Antibody Fv changes against an HTH lysR-type domain-containing protein

The target, from Pseudomonadota, had this sequence: MARLRIKTQLLVGETIALGPGKAELLEAIGREGSISAAARAMGLSYRRAWLMIDATNRAFAEPLVALHPGARIGATLTEEGRAVVTAYRALEAALAETGERHGRAILDRLRAATEGGDGTNATDTSIASDVSTR

The starting Fv, with each chain numbered sequentially, was: VH: EVQLLESGGGLVQPGGSLRLSCAASGFTFSPYPMSWVRQAPGKGLELVSDIMYKPFNYATYYSDSVKDRFTISRDDSKNTLYLQMNSLRAEDTAVYYCTVYVNGILKYWGQGTLVTVSS VL: DIQLTQSPSSLSASVGDRVTITCRASQSLSEFDEEELHWYQQKPGKAPKLLIYRVSNLESGVPSRFSGSGSGTDFTLTISSLQPEDFATYYCQHDYQDSVTFGGGTKVEIK

The predicted pose of the binder on its target:
């Protein structure tokens, strides 16, 4: 089954400031309220998740993740983090819609794949697919 | 110029202890994650331990080969990273490098300090 | 755990030669935004020095004769015209999901 995949990345210089993985991590932090729980949800080591959060906070003018120091470290999205994730997902949705419209003529000309594909229909908007759903 | 200067290596018997230090200069030390990476003689590189900085409550990571024997710590007021190594084994013989994560990448490296564990 | 296999383990080359070093991962590294595959140069008695980060990005101050490419499981460091200062050992390194590892190294020697 032929389909269009779009990987949306925002760069500053050669550094990826935001892409599907970092967006998913930010959402996981918003849901879970801690770095360790977000890391588990995504199949990341705790070390990898905290390095990604550190890099993400440095890439933006305002921090996207707030840390809550004390006996137990919590993590939440800031107002800026929520705004950025919302805007990123809106961008992805817009690109998927446009890509489907303009890409259909090409998709219709692709050779049929051997059965055993994922069966995902053309309206699947997981442009920056969750690492956990791949 | 970024400089990382390790010290505290030497010869020690199996079961012994050593404390490594890494003095940092030429950059603002406190807002960066730090790491120890080691290299056994004639061998490749191995991550030993990471430590985050103050907003992350100095969270730490240890490779399985050193967990429960080694302790990473830092003193931001002295711009110094430490590695306390206990219950040393022959396989811990290596040059130990102090390193700095910049944007999630091990970018700055010290010159290393040699630890030899031998009867 | 993900293993990195570098090849060759050593090679001999002359100044001006094109040198290609490969790094093969035991599993694909293509699950996130970026493939966290980096290349380091280490000269005898010195610490490793970052050359290329995230597959193909040249670190500041590194000569343009160095380049990186690849995806998935197969990655390549290329030196387009070997210079005397390039005789060293080169390591690939990944930091992805549950493991951090370095390749075994490739020693580039004078022919």
């Amino acid at each position: 089954m032929a389909r269009l995949r779009i990987k949306t990345q925002l760069l500053v210089g050669e550094t990826i400031a935001l892409g599907p993985g970092k967006a998913e991590l930010l959402e996981a932090i918003g849901r879970e309220g801690s770095i360790s729980a977000a890391a588990r949800a995504m199949g990341l080591s705790y070390r990898r998740a905290w390095l990604m959060i550190d890099a993400t906070n440095r890439a933006f003018a305002e921090p996207l993740v707030a840390l809550h120091p004390g006996a137990r470290i919590g993590a939440t999205l800031t107002e800026e983090g929520r705004a950025v994730v919302t805007a990123y997902r809106a961008l992805e949705a817009a690109l998927a819609e446009t890509g489907e419209r303009h890409g259909r003529a090409i998709l219709d000309r692709l050779r049929a794949a051997t059965e055993g594909g994922d069966g995902t229909n053309a309206t699947d908007t997981s442009i920056a697919s969750d690492v956990s759903t791949r | 110029e970024v400089q990382l200067l390790e010290s505290g290596g030497g010869l020690v018997q199996p079961g012994g202890s050593l404390r490594l230090s890494c003095a940092a200069s030429g950059f603002t030390f406190s807002p960066y994650p730090m790491s120890w990476v080691r290299q056994a003689p004639g061998k490749g590189l191995e991550l030993v331990s990471d430590i985050m900085y103050k907003p992350f409550n100095y969270a730490t990571y240890y490779s399985d080969s050193v967990k429960d024997r080694f302790t990473i710590s830092r003193d931001d007021s002295k711009n110094t990273l430490y590695l306390q190594m206990n219950s040393l084994r022959a396989e811990d013989t290596a040059v130990y490098y102090c390193t700095v994560y910049v944007n999630g990448i091990l970018k700055y490296w010290g010159q290393g300090t040699l630890v030899t564990v031998s009867s | 755990d993900i293993q990195l296999t570098q090849s060759p383990s050593s090679l001999s080359a002359s100044v001006g030669d094109r040198v290609t070093i490969t790094c093969r991962a035991s599993q694909s590294l293509s699950e996130f935004d970026e493939e966290e595959l980096h290349w380091y140069q280490q000269k005898p008695g010195k610490a490793p020095k970052l050359l290329i980060y995230r597959v193909s990005n040249l670190e500041s101050g590194v000569p343009s004769r160095f380049s990186g490419s690849g995806s998935g499981t197969d990655f390549t460091l290329t030196i387009s015209s070997l210079q005397p200062e390039d005789f060293a050992t080169y390591y690939c390194q990944h930091d992805y999901q549950d493991s951090v590892t370095f390749g075994g190294g490739t020693k580039v020697e004078i022919k």

All structures and outcomes below were computed with a structural model, and none was measured.

Predicted affinity after heavy P33F/light E31L was about unchanged. Heavy P33 had rested against target D54, and the phenylalanine also reached W50 and L51. Light E31 had no stable contact, whereas the leucine met target L44. Losses elsewhere, including backbone hydrogen bonds at light D33, may have offset these additions. The starting sequence remained the working design.

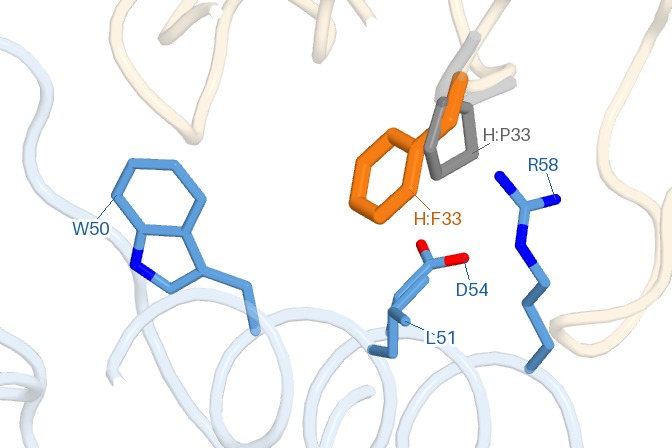
Heavy P33F is shown with target W50, L51, D54 and R58, with the old side chain gray, the new one orange and target residues blue. Dashes in these pictures mark polar contacts in a single prediction; the text counts only contacts that most of the models share.

For heavy Y32H/light D98E, the predicted outcome was no real change in affinity. The histidine gave up the tyrosine's contact with target R58, while the longer glutamate settled against target S45, which the aspartate had only grazed. Neither change was kept.

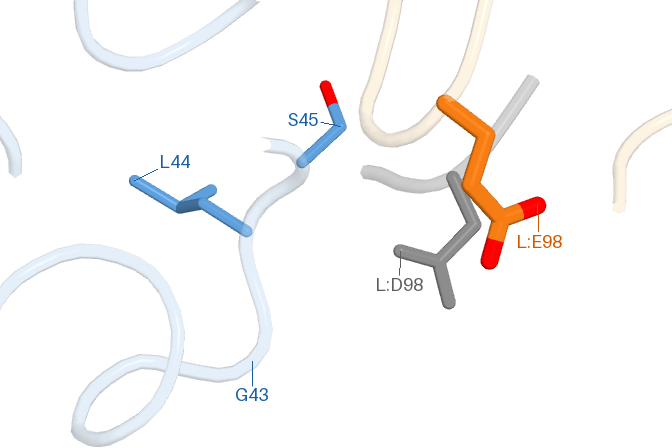
Light D98E is shown with target G43, L44 and S45.

Light D33W/D95S came next, and modelled binding worsened. Light D33 had hydrogen-bonded to the backbone of target G19, G21 and K22. The tryptophan instead lay against target G21, M42, L44 and M52, apparently displacing light F32 from that patch. Light S95 lost the aspartate's salt bridges to target R47 and R48. Either change could have caused the drop, and both were discarded.

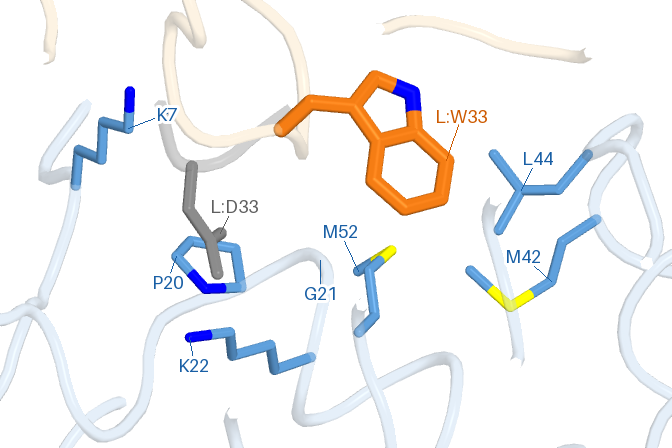
Light D33W is shown with target K7, P20, G21, K22, M42, L44 and M52.

With heavy Y32W/P55K in place, predicted binding stayed about level. The tryptophan lay against target R58 as the tyrosine had. The lysine only brushed target L67, where the proline had sat, and I73, suggesting that this contact mattered little. The mutant was not kept.

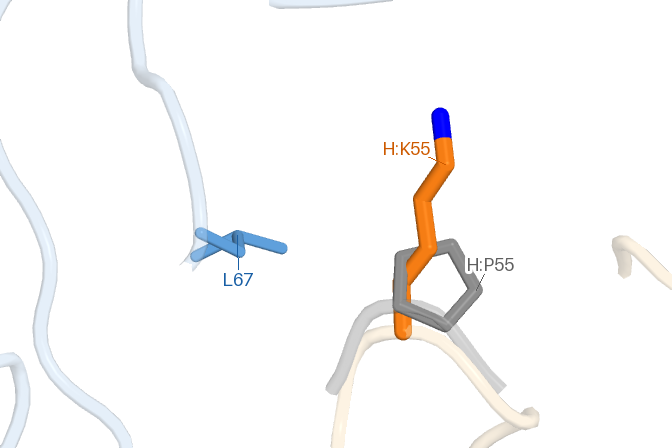
Heavy P55K is shown with target L67.

Light D33S left the modelled hold on the target much as it was. The serine lost the hydrogen bonds to target K7, Q9, G19, G21 and K22, and merely grazed K7. That network therefore seemed dispensable, perhaps because burying a carboxylate costs about as much as its bonds return. The working design kept D33.

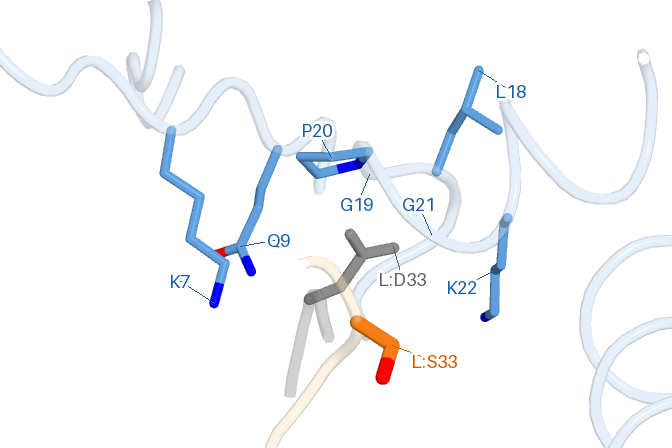
Light D33S is shown with target K7, Q9, L18, G19, P20, G21 and K22.

Predicted affinity after light E34A was essentially the same. The glutamate had leaned on target I16 and hydrogen-bonded to its backbone, while the alanine only skimmed K7, Q9 and I16. This acid also appeared to contribute little, and the change was not adopted.

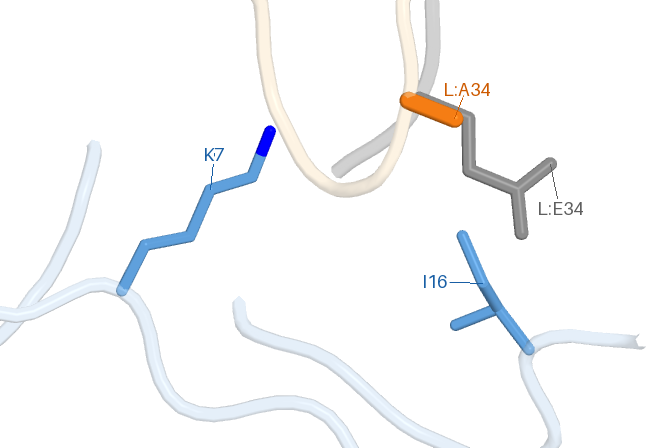
Light E34A is shown with target K7 and I16.

For heavy F56N/light D33R, the predicted outcome was a large loss of affinity. Heavy F56 had nestled among target I35, W50, I53, D54 and L67, and the small, polar asparagine kept only W50. Light R33 found no lasting contact, and the binding pose shifted. Since serine had been tolerated at light 33, the lost ring was a likely cause, although a positive charge near target K7 and K22 could also have hurt. Both changes were dropped.

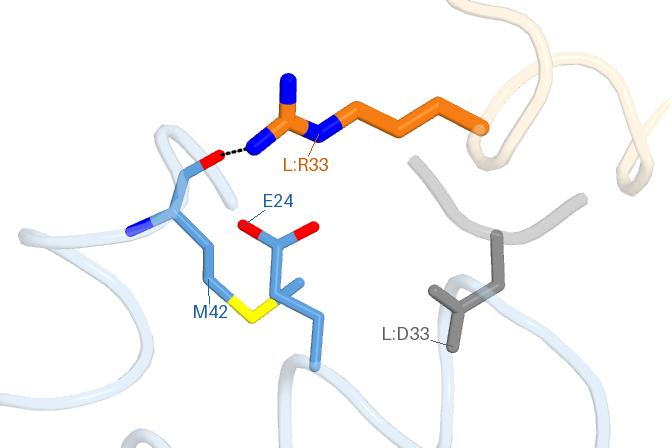
Light D33R is shown with target E24 and M42, with the old binder superimposed on the new pose.

In the mutant heavy G104W/light F32I, modelled binding worsened. The glycine had made no stable contact, whereas the tryptophan met target K22, R48, L51, M52 and A55 and hydrogen-bonded to the L51 backbone. Light F32 had covered target G21, M42 and L44, with a backbone hydrogen bond to K7, but isoleucine retained only L44. The lost aromatic cover may have outweighed the new contacts, or the loop may have needed its glycine. The working design stood.

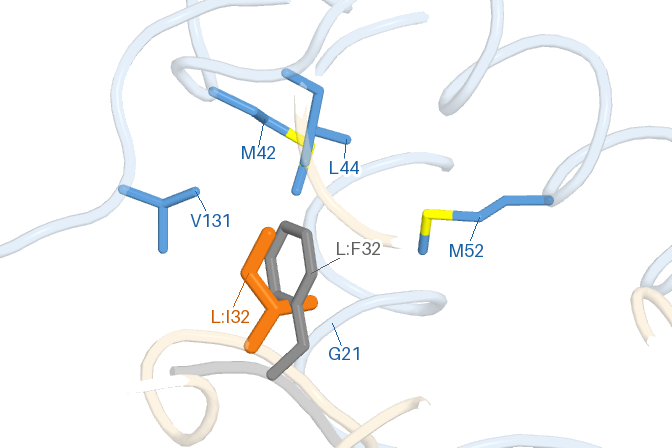
Light F32I is shown with target G21, M42, L44, M52 and V131.

With heavy P31W in place, predicted binding held roughly level. Both residues hydrogen-bonded to target R58 through their own backbone, and the large ring added no contact. The proline stayed.

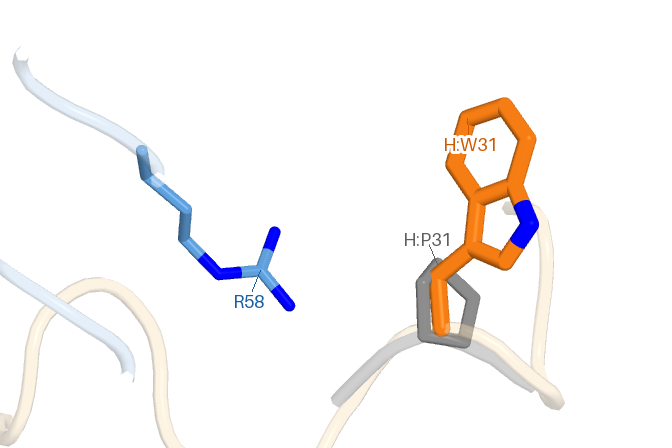
Heavy P31W is shown with target R58.

Light D33S/D95E left the computed grip on the target about as it was. The serine kept contact only with target K7, including a backbone hydrogen bond. The glutamate preserved the salt bridge to target R47 but not the one to R48. Set beside the earlier D95S mutant, this hinted that an acid facing R47 mattered, though the accompanying change at light 33 differed. Neither change was carried forward.

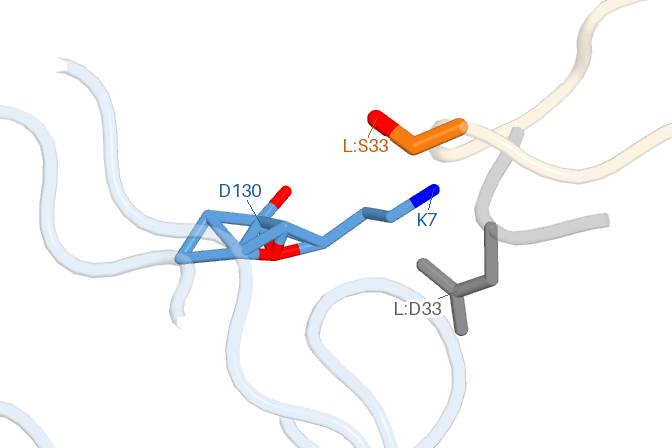
Light D33S is shown with target K7 and D130, with the old binder superimposed on the new pose.

Predicted affinity after heavy F56L/light R54P was reduced. The leucine still touched target W50 and L67 and picked up I73, but lost I35, I53 and D54. Light 54 had no stable target contact with either residue. A less completely filled hydrophobic pocket would fit both this result and the F56N mutant, although the proline could have disturbed its loop, and light D33 also lost contacts. The mutant was set aside.

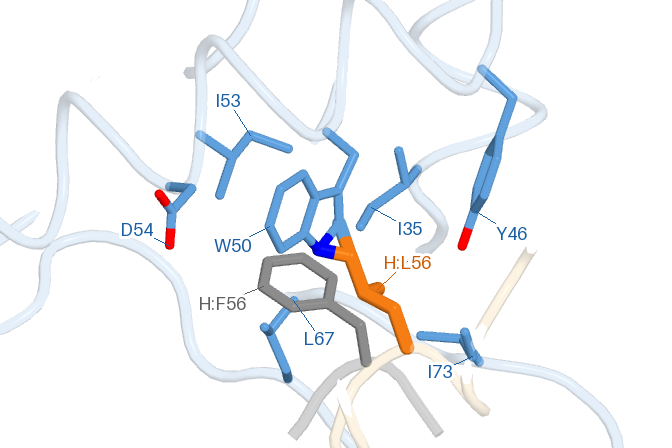
Heavy F56L is shown with target I35, Y46, W50, I53, D54, L67 and I73.

For light E31F, the predicted outcome was a gain of affinity. Where the glutamate had no stable contact, the phenylalanine lay against target G21, M42, L44 and M52. Its neighbor, light F32, gave up target L44 and gained P20 and E24, so the rings shared the surface. The gain probably came from burying this largely nonpolar patch, of which leucine at light 31 had reached only L44. This mutant became the working design.

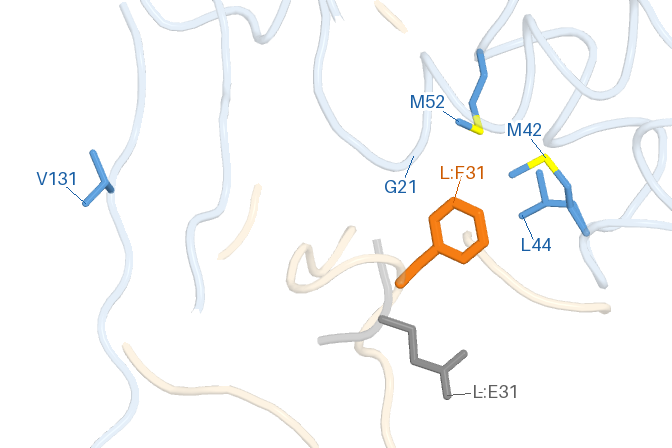
Light E31F is shown with target G21, M42, L44, M52 and V131.

Heavy P31V/light F32Y was tried on that background, and modelled binding improved. The valine kept the backbone hydrogen bond to target R58, and the tyrosine touched target P20, G21, E24 and M42 just as the phenylalanine had. Light D95 lost its salt bridge to target R48. The contacts did not explain the gain, and neither change could be credited alone. Both entered the working design.

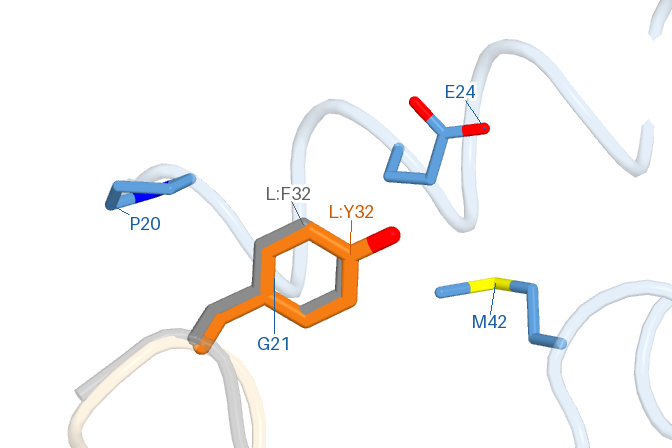
Light F32Y is shown with target P20, G21, E24 and M42.

With heavy V31T in place, predicted binding stayed near the same level. The backbone hydrogen bond to target R58 persisted, as it had with every residue tried here. The salt bridge from light D95 to target R48 returned without evident benefit. The valine was retained.

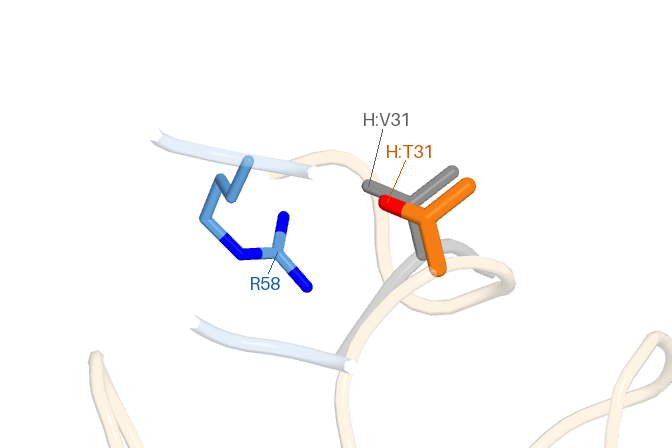
Heavy V31T is shown with target R58.

Light Y96L/V100F left the predicted hold on the target roughly where it had been. The leucine lost the tyrosine's glancing contact with target R48, and the phenylalanine rested against target R47 as the valine had. Extra bulk at light 100 found no new partner, and neither change was kept.

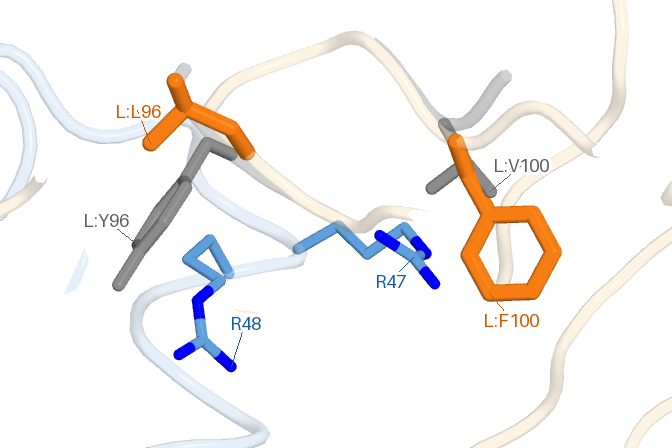
Light V100F and Y96L are shown with target R47 and R48.

The best design overall carried heavy P31V and light E31F/F32Y. It was predicted to bind better than the start, with moderate confidence in the modelled interface.

Its sequence was: VH: EVQLLESGGGLVQPGGSLRLSCAASGFTFSVYPMSWVRQAPGKGLELVSDIMYKPFNYATYYSDSVKDRFTISRDDSKNTLYLQMNSLRAEDTAVYYCTVYVNGILKYWGQGTLVTVSS VL: DIQLTQSPSSLSASVGDRVTITCRASQSLSFYDEEELHWYQQKPGKAPKLLIYRVSNLESGVPSRFSGSGSGTDFTLTISSLQPEDFATYYCQHDYQDSVTFGGGTKVEIK

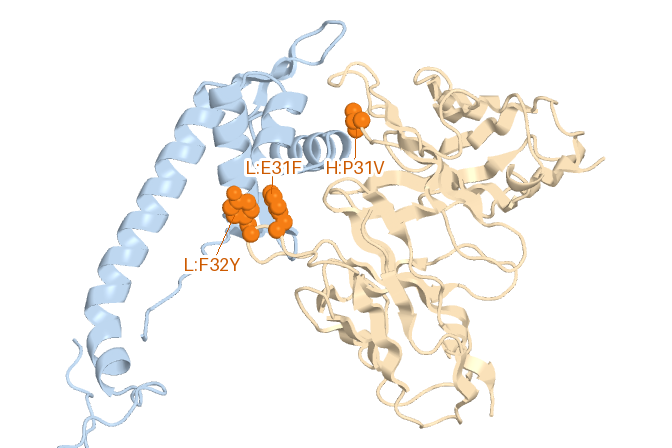
The final complex is shown with the target pale blue, the binder pale orange and the side chains that differ from the start as orange spheres.

The predictions favored aromatic side chains on two largely hydrophobic areas of the target. One, around target I35, W50, I53 and L67, held heavy F56. The other, spanning target P20, G21, M42, L44 and M52, was covered by light F31 and Y32, and phenylalanine at light 31 was the only change shown to help by itself.

The favored design also placed acids, heavy D50 and light D95, against target R47, and heavy Y53 hydrogen-bonded to target D54 and R58, though the heavy residues were never varied. Heavy 31 bound R58 through its backbone and accepted varied side chains, while light D33 and E34 could each be shortened at little predicted cost.

The predictions argued against smaller, nonaromatic residues at heavy 56 or light 32, tryptophan or arginine at light 33, tryptophan at heavy 104, proline at light 54 and removal of the acid at light 95. Each of these warnings came from a paired change, so the individual blame remained uncertain.